How does a small protein grip a mostly helical surface where charged, polar and greasy side chains lie close together? The site on this glutaredoxin, from an unclassified Straboviridae phage, sets arginines and asparagines alongside leucine and phenylalanine, so a binder has to reconcile charge, hydrogen bonding and shape.

Target: MFTVYGYEPSVYNCPPCNNSKRLLDAQQQEYDFVSVAKTKDATGAPVLDESVVGKLESLLGTRRMTMPQIFHNGKHVGGFDQLRDYVRTIK

Starting binder, 92 residues: GEPKPLHLIIKYKDKDGKERYLLVYVSYEEENGEIEFDWEIINVLKSEEDAVEEAEDFNGPYYISEGPISDPDDTEEVKKAVKEALKKYLSQ

Folding the sequences together gives this model.
């Protein structure tokens, strides 16, 4: 079971988040998607969901992170590049 | 109708004259004789084999062409190249 933390497209365009979801779909892998932002402000900038970001910080040990952040059965995989390499190993 | 997926592999030479392969996801549809599409760059690869291998992970159609790209960060240049590659694909 994969979990993909990233930006919901309607809030912020995140190509590697989009590519990760497309890759998982193509590999017939189920995943939950968790957006780190639920809305955008008046300027169109994403407003972070601090409860989600706080959970990610707890899992990763830092707030300095890029999106997406992907887990498989609780194990940290990384971002899109790591996911691509990872799905090749579990076939 | 629903948009259709396509992965484009566009061979080009970068500003240093080196061969590169731009891997692009395209979502397209034909309406009223016009082609509407969105695109997102997936990766820039150094060989056709690497580009094909990555495209194949997406388990869908892909198409290889050449395009007049010198800087993949130039959005208008890339959009033009994508549109021309998509036209070639649909005319086959």
């Amino acid at each position: 079971m994969f979990t993909v933390y990233g930006y919901e497209p309607s809030v912020y365009n995140c190509p590697p988040c989009n590519n990760s979801k497309r890759l998982l779909d193509a590999q017939q892998q189920e995943y939950d998607f968790v957006s780190v932002a639920k809305t955008k402000d008046a300027t169109g900038a994403p407003v972070l969901d601090e409860s989600v970001v706080g959970k990610l910080e707890s899992l990763l040990g830092t707030r300095r992170m890029t999106m997406p952040q992907i887990f498989h059965n609780g194990k940290h995989v990384g971002g899109f590049d790591q996911l691509r390499d990872y799905v090749r190993t579990i076939k | 109708g629903e948009p259709k997926p396509l992965h484009l592999i566009i061979k080009y030479k970068d500003k240093d004259g080196k061969e590169r392969y731009l891997l692009v996801y395209v979502s397209y549809e034909e309406e009223n004789g016009e082609i509407e599409f969105d695109w997102e760059i997936i990766n820039v690869l150094k060989s056709e084999e690497d580009a094909v291998e990555e495209a194949e992970d997406f388990n869908g159609p892909y198409y290889i062409s050449e395009g007049p790209i010198s800087d993949p960060d130039d959005t208008e240049e890339v959009k033009k190249a994508v549109k021309e590659a998509l036209k070639k694909y649909l005319s086959q």

Every structure and effect here comes from comparing computer-predicted complexes, and nothing is measured. Each candidate makes one change to the current lead, which at first is the starting binder.

## Candidate 1: Glu54Lys

Suppose the binder's first helix carries Glu54Lys. Does it become a poorer binder?

Prediction: Yes, a much poorer one. Glu54 rests against the target's Arg84 and forms a salt bridge with it. With lysine, no reliable bound arrangement emerges, plausibly because attraction turns into repulsion.

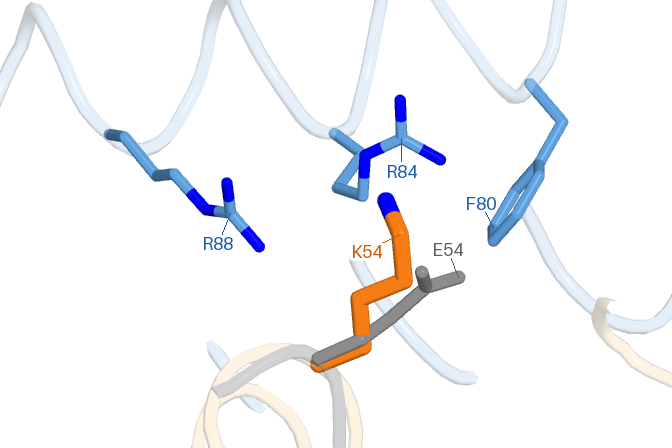
Glu54Lys, overlaid on the earlier design's pose, with the old side chain gray, the new one orange and the target's Phe80, Arg84 and Arg88 blue. Here and below, any dashes link polar atoms that lie close in one sampled model; the description keeps to bonds found in a majority of the models.

## Candidate 2: Asp57Leu

Does Asp57Leu, in the same helix, loosen the binder's hold?

Prediction: No, the hold becomes firmer. Aspartate's salt bridge to the target's Arg88 gives way to leucine lying against that arginine, while the backbone hydrogen bond to Gln27 survives. Exposed salt bridges compete with water, so nonpolar contact may be worth more here. This becomes the current lead.

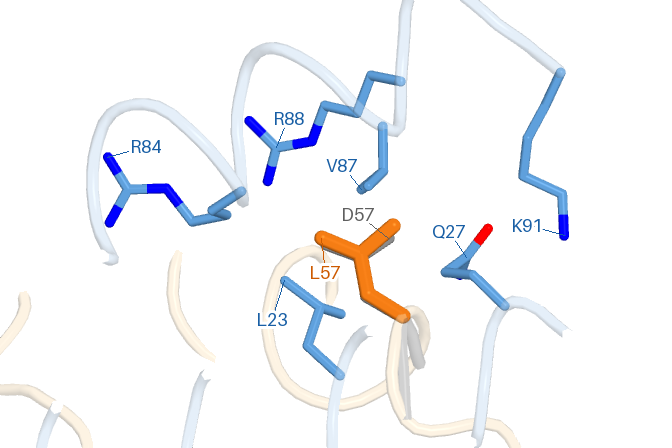
Asp57Leu among the target's Leu23, Gln27, Val87 and Arg88.

## Candidate 3: Phe58Met

Would Phe58Met count as an affinity-maturing change?

Prediction: No, it erodes affinity. From the first helix, Phe58 touches the target's Arg22, Leu23 and Phe80. Methionine loses Phe80, and the binder's Asn59 loses its hydrogen bond to the target's Ala26. New contacts elsewhere, including a salt bridge from binder Glu53 to target Arg88, apparently cannot replace the ring.

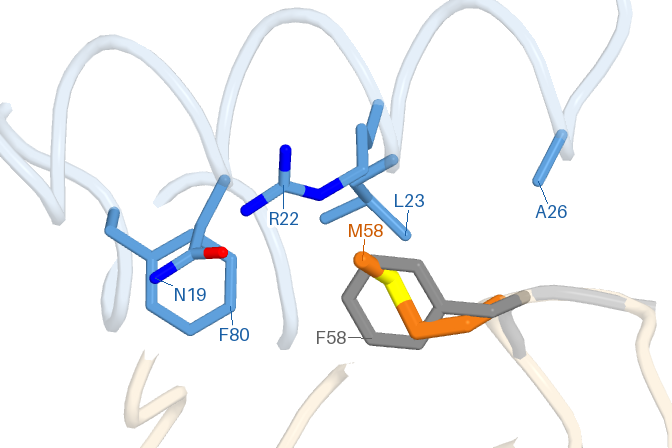
Phe58Met beside the target's Arg22, Leu23 and Phe80.

## Candidate 4: Glu53Arg

If we drop Glu53Arg from the panel, do we miss a better binder?

Prediction: No, binding declines with it. Glu53, also in the first helix, leans on the target's Arg88. Arginine keeps that contact but brings positive charges together, a likely cost. The current lead keeps glutamate.

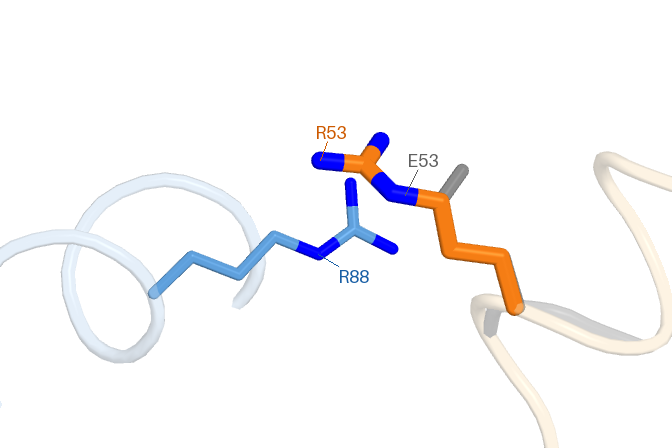
Glu53Arg next to the target's Arg88.

## Candidate 5: Asn59Gln

Is Asn59Gln, in the loop after that helix, worth making?

Prediction: Not for binding, where little change is expected. The longer amide makes the same hydrogen bond to the backbone of the target's Ala26. The binder's Glu53 slips off Arg88 without evident cost, and asparagine stays.

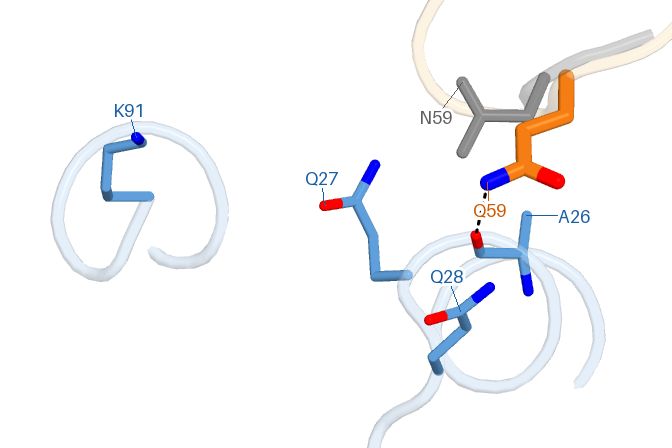
Asn59Gln near the target's Ala26 and Gln27.

## Candidate 6: Asn43Ser

Would Asn43Ser, in the third strand, bind more weakly or more strongly than the current lead?

Prediction: More strongly, most likely. Asparagine only grazes the target's Asp81 and Arg84, and serine only grazes Phe80 and Arg84. Elsewhere, the binder's Leu57 gains contact with the target's Leu23, while Glu53 eases off Arg88. Perhaps the smaller residue lets the helix settle, though its own contacts explain little. Ser43 joins Leu57 in the current lead.

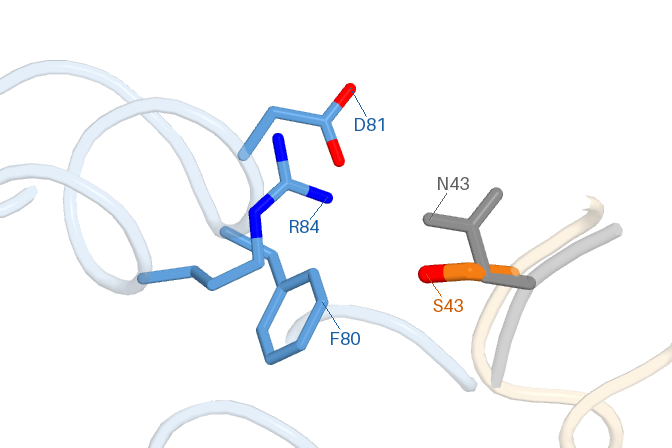
Asn43Ser facing the target's Phe80, Asp81 and Arg84.

## Candidate 7: Asn59Lys

Suppose the loop carries Asn59Lys. Does binding suffer?

Prediction: No, it is about as good as before. Lysine gives up the hydrogen bond to the target's Ala26 and simply lies against that residue. The bond therefore looks dispensable, but with nothing gained, Asn59 remains.

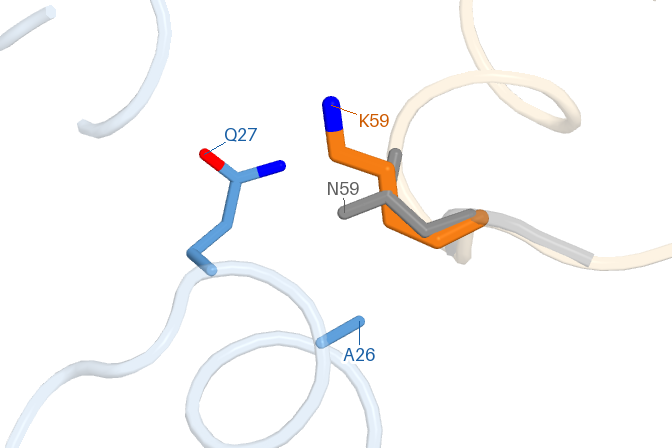
Asn59Lys beside the target's Ala26 and Gln27.

## Candidate 8: Leu57Asp

With Ser43 in place, does Leu57Asp reduce the hold on the target?

Prediction: Yes, the hold is reduced. Leucine here touches the target's Leu23, Val87 and Arg88. Aspartate trades those contacts for salt bridges to Arg88 and Lys91, keeping the backbone bond to Gln27, while binder Glu53 returns to Arg88. Again, nonpolar contact seems to outweigh charge pairing at this position.

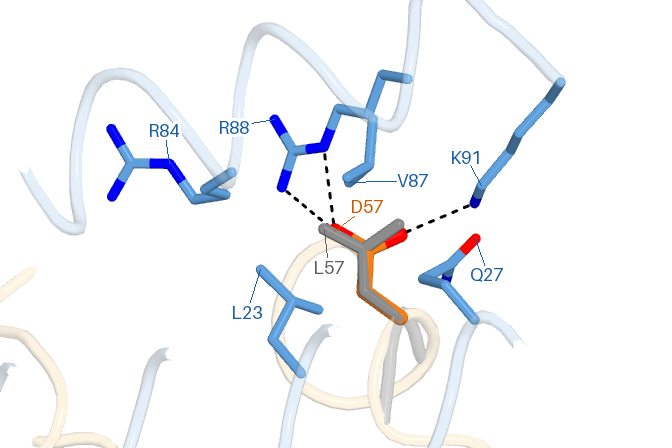
Leu57Asp among the target's Leu23, Val87, Arg88 and Lys91.

## Candidate 9: Leu57Val

Does Leu57Val mature the binder's affinity?

Prediction: No, affinity falls sharply. Valine retains the target's Leu23 and the backbone bond to Gln27 but falls short of Val87 and Arg88. It fares worse even than aspartate, which at least engages Arg88. Reach probably matters, and valine's branching next to the backbone also suits helices poorly.

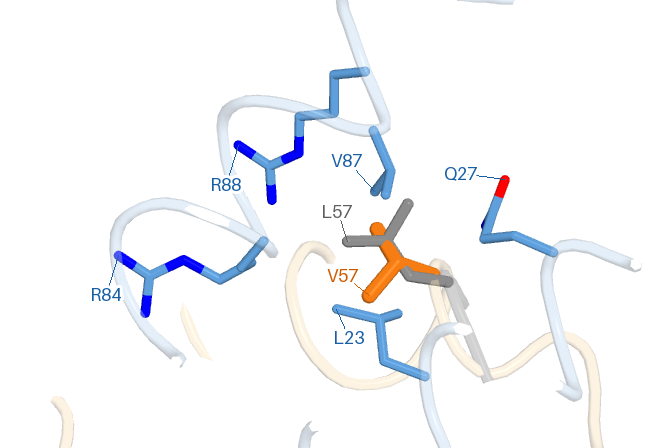
Leu57Val with the target's Leu23, Val87 and Arg88.

## Candidate 10: Glu53Phe

Would leaving out Glu53Phe mean overlooking a better binder?

Prediction: No, it binds less well. Glutamate now only brushes the target's Arg88. Phenylalanine lies against it, but the binder's Leu57 loses its own contact there. Both replacements at position 53 remove a negative charge near Arg88, suggesting that the acid helps even without close contact.

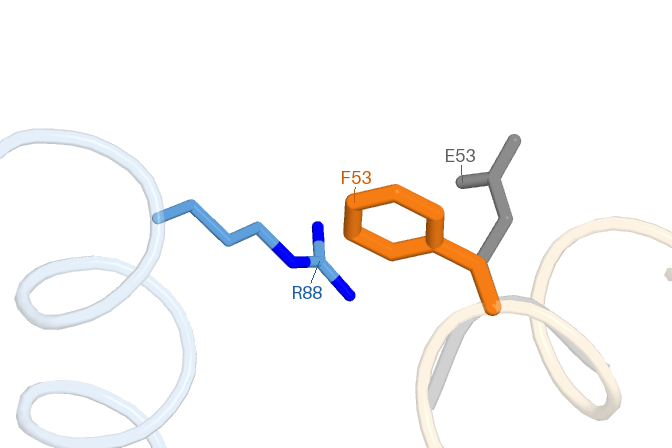
Glu53Phe alongside the target's Arg88.

## Candidate 11: Phe58Leu

Is Phe58Leu worth adopting?

Prediction: No, binding is expected to drop steeply. Leucine keeps the target's Leu23 but loses Arg22 and Phe80. The binder's Leu57 also leaves Leu23, and Asn59 trades its hydrogen bond for simple contact, although Glu53 gains a salt bridge to Arg88. Greasiness apparently cannot substitute for the ring's broad, flat face.

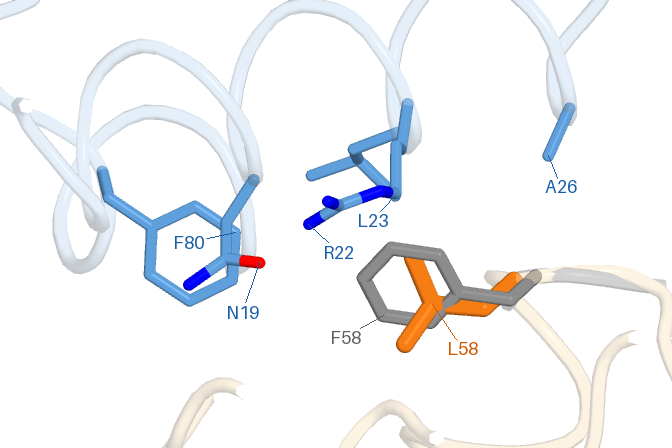
Phe58Leu amid the target's Arg22, Leu23 and Phe80.

## Candidate 12: Phe58Trp

Would the Phe58Trp variant bind more weakly or more strongly?

Prediction: Far more weakly, most likely. Tryptophan keeps phenylalanine's partners and adds the target's Asn19. However, the binder's Glu40 loses its contact and hydrogen bond with Asn18 and its salt bridge to Arg22, bonding to Asn19 instead. The larger ring seems to disturb the neighboring polar network.

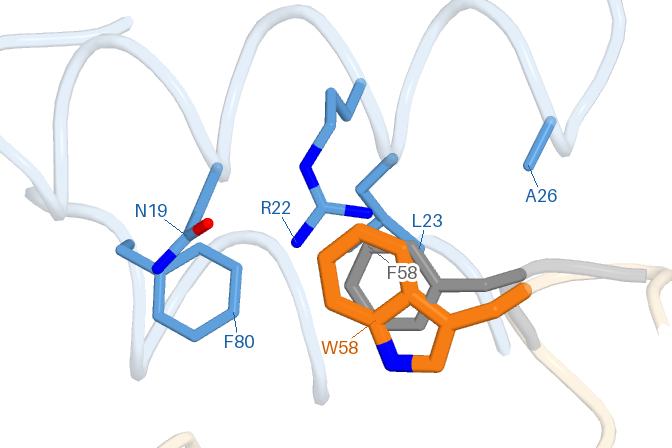
Phe58Trp amid the target's Asn19, Arg22, Leu23 and Phe80.

## Candidate 13: Ile42Tyr

Suppose the third strand carries Ile42Tyr. Is the binder poorer for it?

Prediction: Yes, poorer. Isoleucine touches the target's Asn19 and Phe80, whereas tyrosine keeps only Asn19. Binder Ser43 gains a hydrogen bond to Arg84, and Asn59 loses its bond to Ala26. The missing nonpolar contact with Phe80 is the likeliest cost.

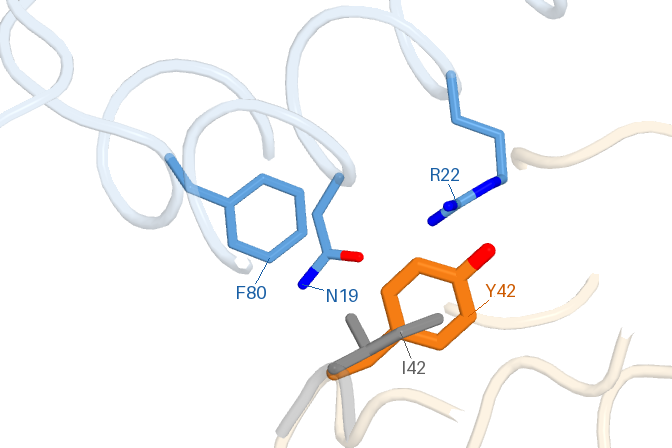
Ile42Tyr near the target's Asn19 and Phe80.

## Candidate 14: Ile41Tyr

One residue earlier, does Ile41Tyr weaken the hold?

Prediction: No, the hold is essentially unaffected. Position 41 bonds to the target's Asn19 through its backbone, which tyrosine does equally well. Meanwhile the target's Arg22 exchanges its salt bridge with binder Glu40 for a hydrogen bond with binder His7. The current lead keeps isoleucine.

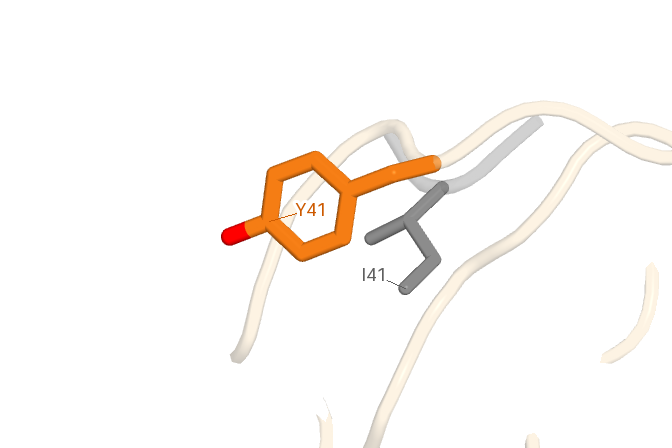
Ile41Tyr, with no target residue near enough to draw.

## Candidate 15: Tyr25Pro

Would Tyr25Pro, in the second strand, qualify as affinity maturation?

Prediction: No, affinity erodes severely. Tyrosine lies against the target's Arg22, and with proline the complex has no dependable predicted arrangement. Proline removes the ring and also a backbone hydrogen-bond donor, so lost contact and a distorted sheet are both possible causes.

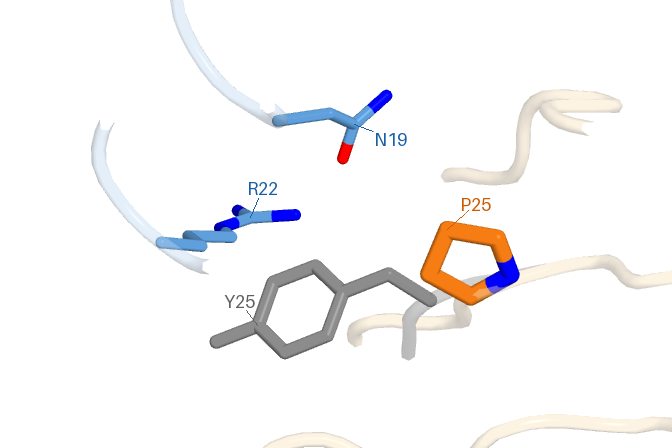
Tyr25Pro near the target's Asn19 and Arg22.

## Candidate 16: Glu40Asp

If we set aside Glu40Asp, in the third strand, do we miss a better binder?

Prediction: Yes, it binds better. Aspartate still touches the target's Pro15, hydrogen-bonds to Asn18 and forms the salt bridge to Arg22, though it no longer lies against Asn18. No new contact explains the gain, but a shorter acid may sacrifice less flexibility in making the same bonds. Asp40 enters the current lead.

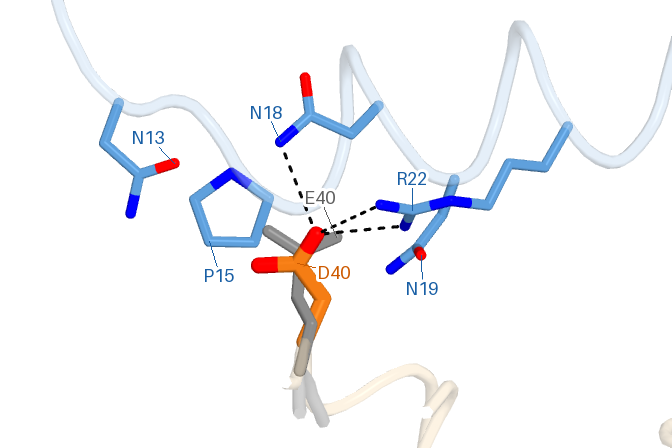
Glu40Asp with the target's Pro15, Asn18 and Arg22.

## Candidate 17: Pro68Lys

Is Pro68Lys, in a binder loop, worthwhile?

Prediction: Not for binding, which should stay about level. Neither residue makes lasting contact with the target, so the added charge has no evident partner. Proline stays.

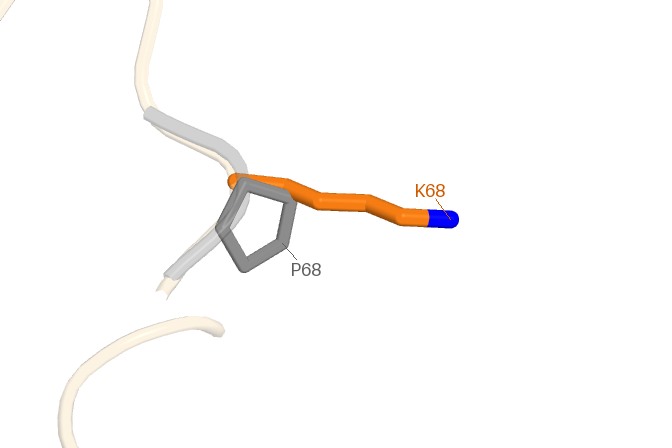
Pro68Lys, with no target residue close enough to show.

## Candidate 18: Phe58Asn

Does Phe58Asn bind more weakly or more strongly than the current lead?

Prediction: Much more weakly, in all likelihood. Asparagine loses the target's Arg22 and Phe80 and only skims Leu23 and Ala26, while binder Asn59 loses its hydrogen bond. A small polar amide presumably leaves this largely nonpolar patch uncovered.

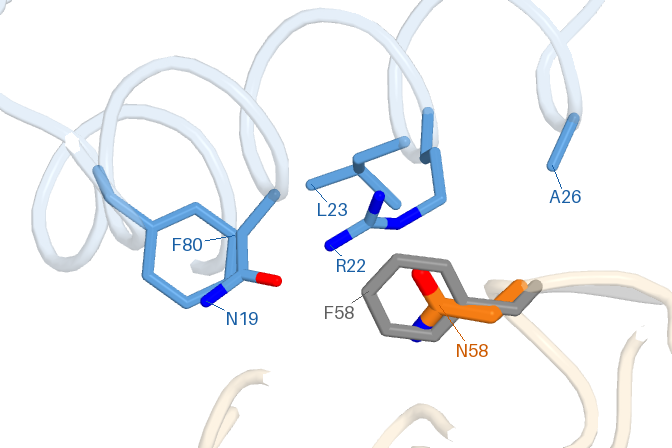
Phe58Asn with the target's Arg22, Leu23, Ala26 and Phe80.

## What does this target want?

The best design overall carries Glu40Asp/Asn43Ser/Asp57Leu. Its interface is modelled with confidence, and it is predicted to bind far better than the starting binder.

Final binder: GEPKPLHLIIKYKDKDGKERYLLVYVSYEEENGEIEFDWDIISVLKSEEDAVEEAELFNGPYYISEGPISDPDDTEEVKKAVKEALKKYLSQ

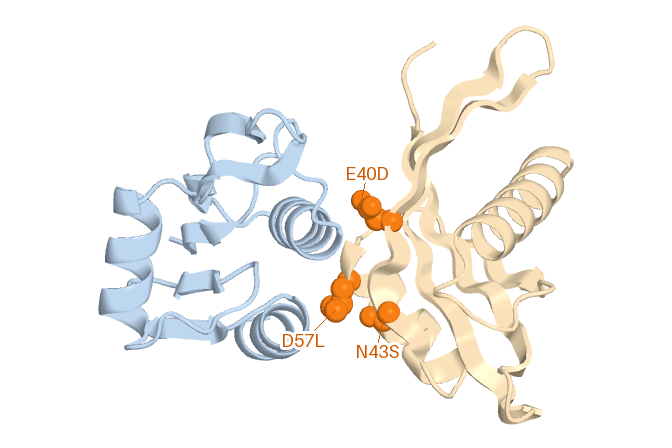
The final complex, with the target pale blue, the binder pale orange and the side chains changed from the start as orange spheres.

The predictions favor a closely fitted nonpolar center. Binder Phe58 spans the target's Arg22, Leu23 and Phe80, and smaller, larger and polar replacements all do worse. Ile42 also covers Phe80, and leucine at 57 reaches Arg88 while its backbone bonds to Gln27.

Around this center, they favor acids facing the target's arginines: a short Asp40 at Arg22 and Asn18, Glu54 at Arg84, and Glu53 near Arg88. They also favor a small serine at 43 and keeping Tyr25 against Arg22. Positions 41, 59 and 68 tolerate the changes tried.

The things to avoid, by these predictions, are positive charge at 53 or 54, aromatic bulk at 42 or 53, proline at 25, valine or aspartate at 57, and any loss of the phenylalanine fit at 58.